The target is the tail fiber assembly protein from Enterobacteriaceae.

Target sequence: MEDFKGTKGNWLYSKETGTIRGDGGLLAELLINGSEDDNGALMAAAPELLEALQLTEKAMAEGRNVTYPEWYGVINKARSAINKALGKE

Starting binder sequence: MSEEIKKLAKKLKELIDELENTDLSGLSPDEKRLAHAMIEVAKILVKFADKVLKAPFLPKIFKELAISNLKQAIRQLTSIIEEARAKS

All structures and binding effects described here are computed, and none is measured.

## Candidate 1

Change: N to R at position 69, in the binder's third helix, where contacts are unknown because the starting design cannot be placed reliably on the target. Predicted effect on the binder's hold: looser. The variant's placement is also uncertain, leaving the loss unexplained. The start remains the parent sequence, the best design so far.

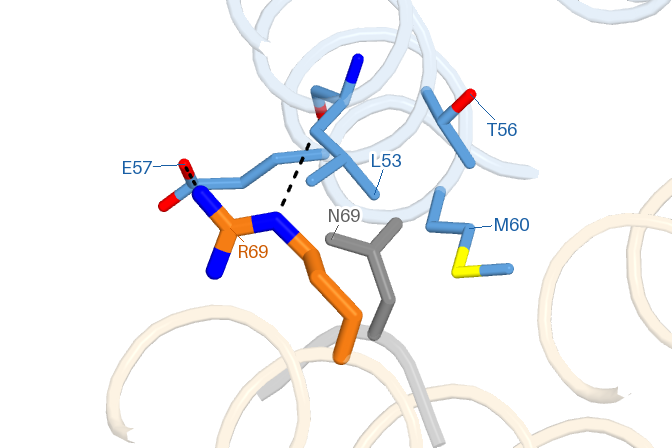
N to R at position 69, with the old side chain gray, the new one orange, and target L53, T56, E57 and M60 blue. In every panel, a dashed line is a polar contact in that particular model; the text counts only contacts that most of the models share.

## Candidate 2

When E to F at position 83, late in the third helix, is introduced into the parent sequence, predicted binding is essentially unchanged. Trading an acid for an aromatic ring yields no defined interface, and the swap is dropped.

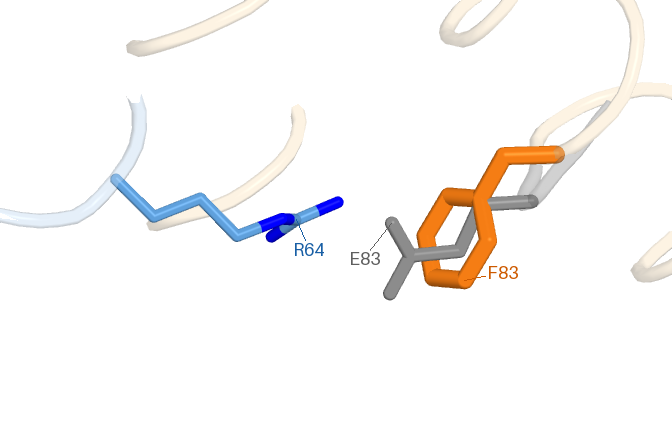
E to F at position 83, with target R64.

## Candidate 3

Grafting I to G at position 44 (second helix) and Q to F at position 72 (third helix) onto the parent sequence loosens its predicted grip. No contacts can be assigned. Glycine may destabilize the helix, but neither swap is tested alone.

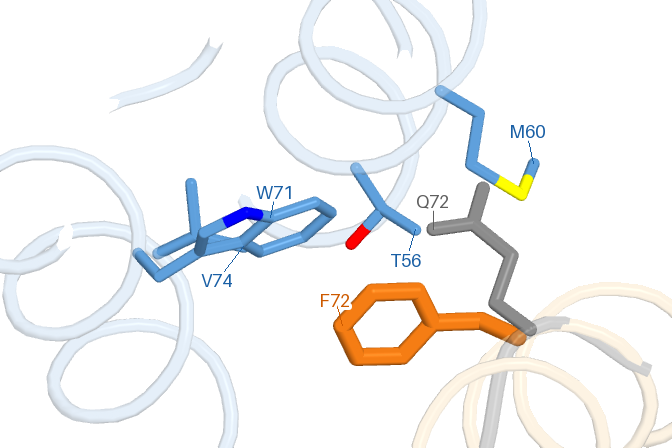
Q to F at position 72, with the old binder laid onto the new pose beside target T56, M60, W71 and V74.

## Candidate 4

Change: F to I at position 62 and N to L at position 69, both in the third helix. Predicted effect on the hold: looser. The binding geometry stays unresolved, so contacts cannot say which swap is responsible.

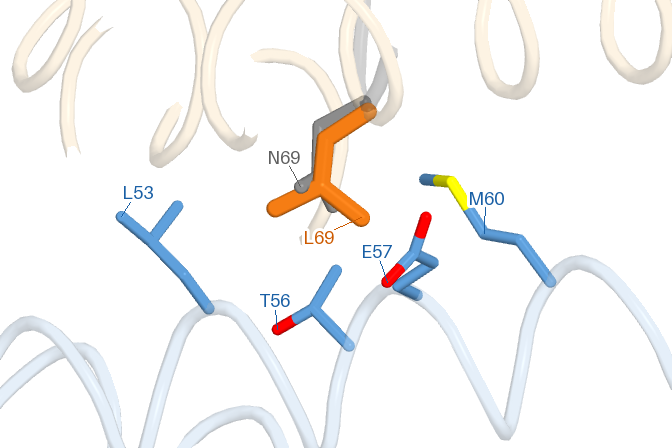
N to L at position 69, with target L53, T56, E57 and M60.

## Candidate 5

When A to L at position 37 and F to Y at position 48 enter the second helix, computed binding stays about the same. The added bulk and hydroxyl do not settle the binder's position, and neither swap is kept.

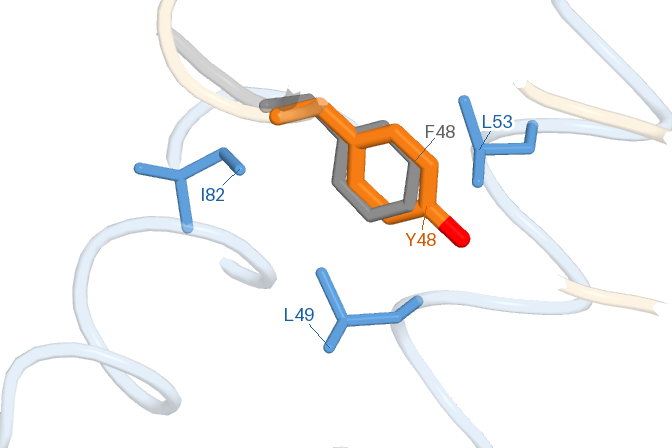
F to Y at position 48, with target L49, L53 and I82.

## Candidate 6

Grafting F to W at position 48 and F to G at position 57, in the loop after the second helix, onto the parent sequence loosens its modelled grip. One ring grows and another disappears, but without a dependable complex the cause remains open.

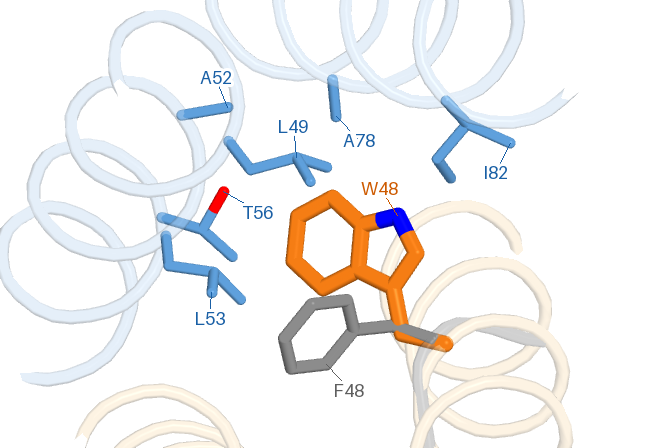
F to W at position 48, among target L49, A52, L53, T56, A78 and I82.

## Candidate 7

Change: A to F at position 37 and N to K at position 69, enlarging a side chain on each of the second and third helices. Expected effect on the hold: looser. Again, the structure is too uncertain to supply a reason.

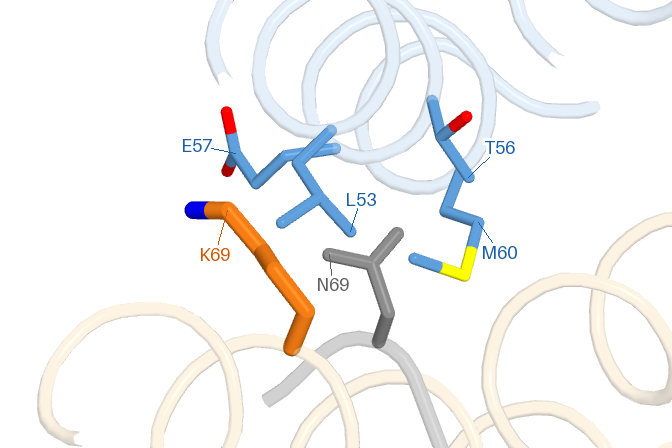
N to K at position 69, with target L53, T56, E57 and M60.

## Candidate 8

When M to Y at position 38, in the second helix, is introduced with N to F at position 69, predicted binding weakens. Contacts remain undefined. R, L, K and F at position 69 all accompany losses despite their different chemistry, suggesting that size is the difficulty, although only R is tested alone.

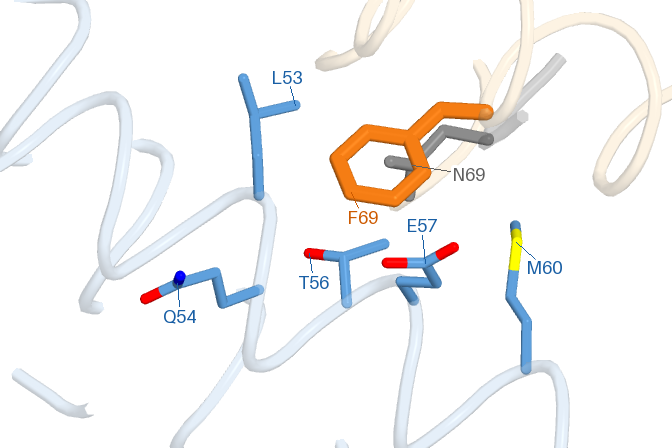
N to F at position 69, with target L53, Q54, T56, E57 and M60.

## Candidate 9

Grafting L to K at position 65 and A to V at position 73 onto the third helix leaves the computed grip about the same. No trustworthy arrangement emerges, and the parent sequence is still the starting design.

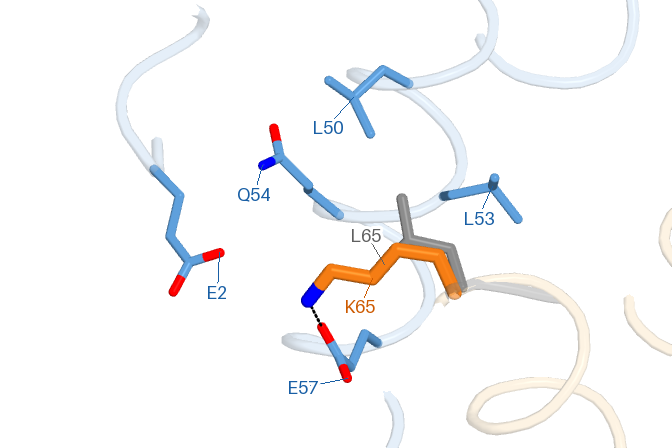
L to K at position 65, with target E2, L50, L53, Q54 and E57.

## Candidate 10

Change: K to I at position 51, replacing a second-helix lysine whose partners are unknown. Predicted effect on the hold: far tighter. The binder now takes a defined position, with its I51 against target I82 and L86. These nonpolar side chains probably favor isoleucine because burying a lysine's charge is costly. The gain belongs to this swap alone, and it enters the parent sequence.

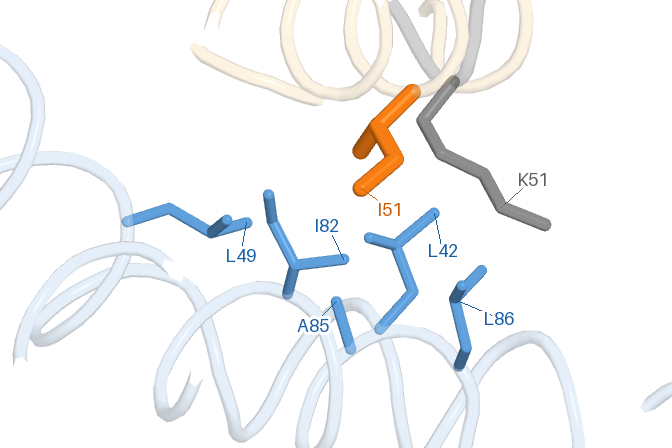
K to I at position 51, with target L42, L49, I82, A85 and L86.

## Candidate 11

The swaps are A to M at position 37, where alanine rests on target W71, and A to Y at position 73, where it grazes target M60. When both are introduced, predicted binding is essentially unchanged.

Binder M37 reaches target Y68, W71, Y72 and I75, while binder Y73 meets target M60 and hydrogen-bonds to the backbone of T56. Target M60 gains binder Q76 but loses M38 and N69, so gains and losses may cancel. Neither swap is retained.

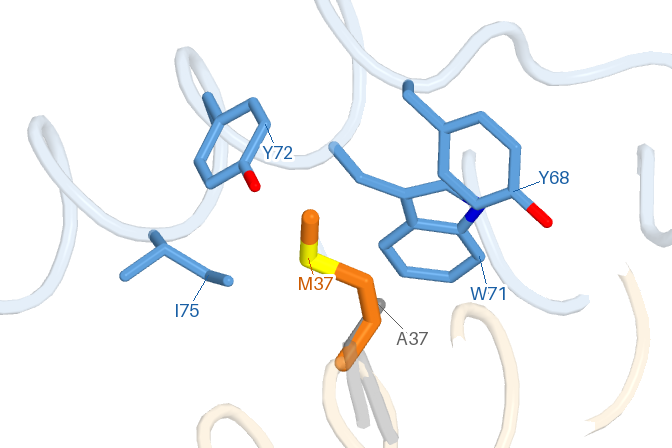
A to M at position 37, with target Y68, W71, Y72 and I75.

## Candidate 12

L to D at position 34 replaces a second-helix residue that skims target W71, and A to V at position 55 replaces a loop residue lying against target L42. Grafting both onto the parent sequence loosens its predicted grip, and they are discarded.

The new residues keep the same contacts, which therefore do not explain the loss. A charge beside the tryptophan ring or crowding in the loop could contribute.

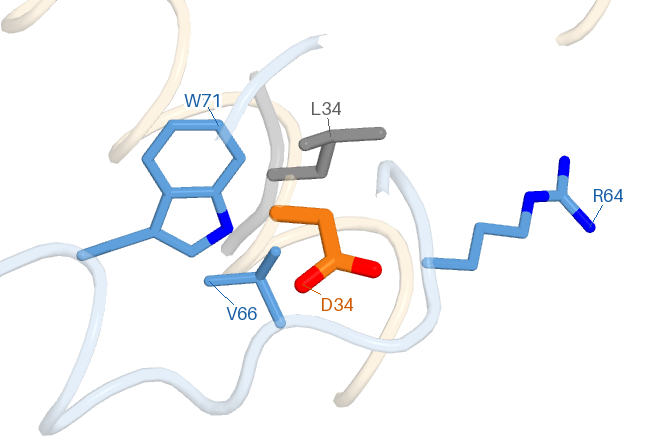
L to D at position 34, with target R64, V66 and W71.

## Candidate 13

Change: L to F at position 34 and A to I at position 37, where the leucine brushes target W71 and the alanine sits against it. Predicted effect on the hold: tighter.

Binder F34 contacts target G63, R64 and W71, and binder I37 fits against target Y68, W71 and Y72, although binder N69 leaves target M60. Fuller nonpolar coverage of this aromatic patch is the likely benefit. The swaps share the credit, and both join the parent sequence.

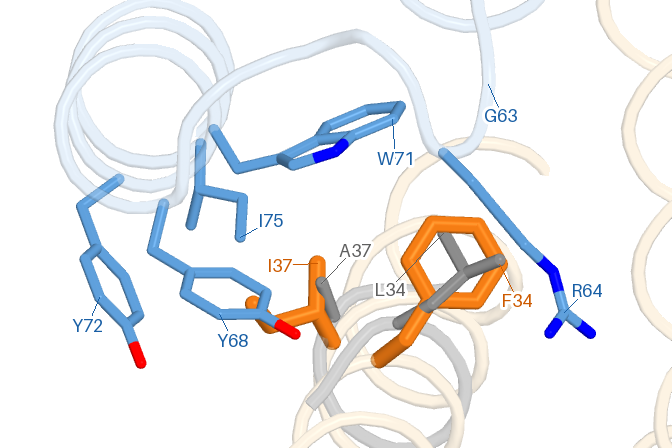
L to F at position 34 and A to I at position 37, with target G63, R64, Y68, W71, Y72 and I75.

## Candidate 14

This candidate pairs F to M at position 48 with N to G at position 69. The phenylalanine lies among target L49, A52, L53, A78 and I82. The asparagine touches target T56 and E57 and hydrogen-bonds to the backbone of L53 and E57. When the pair is introduced, computed binding improves.

Binder M48 keeps the ring's partners and adds target T56, whereas G69 scarcely reaches target E57. Elsewhere, binder D30 gains packing and a hydrogen bond with target Y68, binder V41 meets target M60, and binder Q72 loses its hydrogen bond to the backbone of target A61. A flexible methionine and less bulk at position 69 may together let the helices seat better. Both swaps are carried forward.

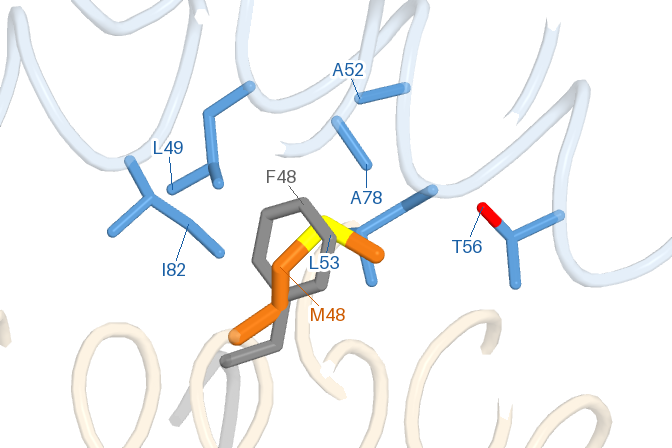
F to M at position 48, among target L49, A52, L53, T56, A78 and I82.

## Candidate 15

D to W at position 30 replaces a second-helix residue that contacts and hydrogen-bonds to target Y68, and I to Y at position 61 replaces a third-helix residue resting on target L50. Grafting them onto the parent sequence leaves its modelled grip about the same.

Both rings keep those partners. The backbone hydrogen bond to target Y68 survives, but the side-chain one disappears, and binder I37 parts from target Y72. The extra bulk appears to bring no net benefit, and the pair is dropped.

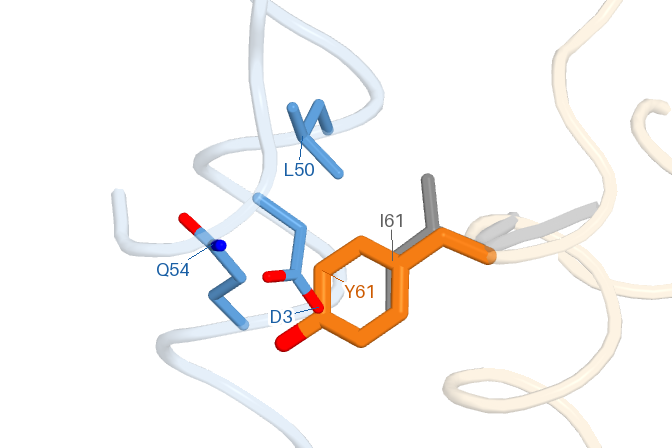
I to Y at position 61, with target D3, L50 and Q54.

## Candidate 16

Change: R to E at position 33, in the second helix, and L to G at position 65. The arginine lies against target Y68 and hydrogen-bonds to Y72, while the leucine covers target L53, Q54 and E57. Predicted effect on the hold: neither tighter nor looser.

Binder E33 preserves the arginine's contacts despite the reversed charge. Binder G65 only grazes target L53, which also loses binder F62, while binder Q72 gains target E57. The contacts do not fully explain why the lost packing is tolerated. The parent sequence stands.

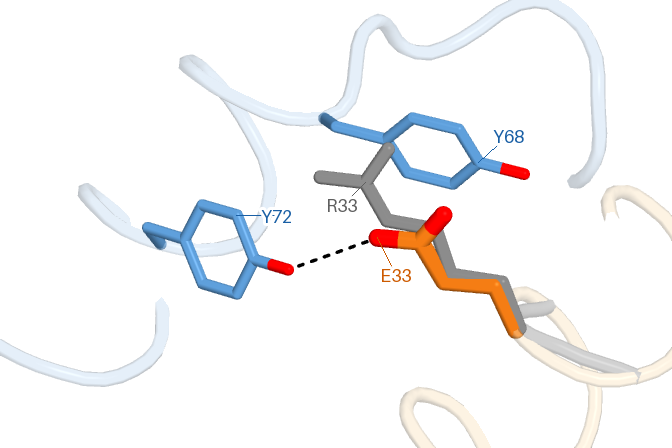
R to E at position 33, with target Y68 and Y72.

## What the target favors

The best design overall is candidate 14: MSEEIKKLAKKLKELIDELENTDLSGLSPDEKRFAHIMIEVAKILVKMADIVLKAPFLPKIFKELAISGLKQAIRQLTSIIEEARAKS

It carries F34, I37, M48, I51 and G69, has a confidently modelled interface, and is predicted to bind far better than the start.

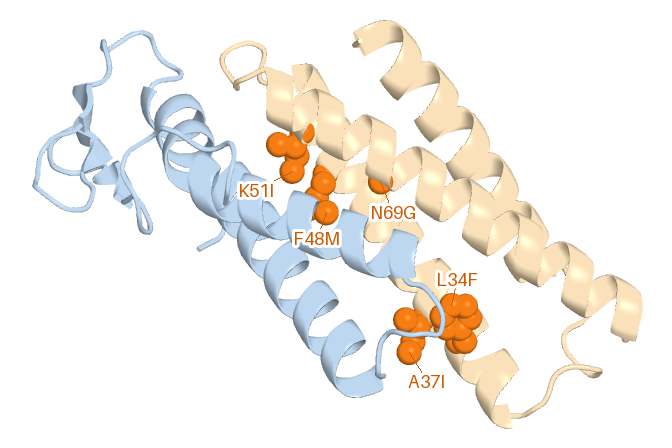
The final complex, with the target pale blue, the binder pale orange, and side chains that differ from the start as orange spheres.

The predictions favor a nonpolar face along the binder's second helix. The clearest preference is for isoleucine over lysine at position 51, against target I82, A85 and L86. Paired swaps support flexible methionine at position 48, among target L49, L53 and I82, and an aromatic residue at 34 with a branched aliphatic one at 37, around target W71. Binder M38, V41 and I44 extend this face, while F57 and F62 cover the target's surface from L42 to L53.

Polar contacts border this core in the model. Binder D30 and R33 hydrogen-bond to target Y68 and Y72 respectively, binder E40 forms a salt bridge with target R79, and binder S68, R75 and Q76 hydrogen-bond around target E57, M60 and A61. Their individual contributions are untested.

The predictions disfavor large residues at position 69, where glycine serves in the best design. More tentatively, because these swaps come in pairs, they argue against aspartate at 34, phenylalanine at 37, tryptophan at 48 and glycine at 44 or 57. Overall, they favor nonpolar side chains sized to each patch of the target over added bulk alone.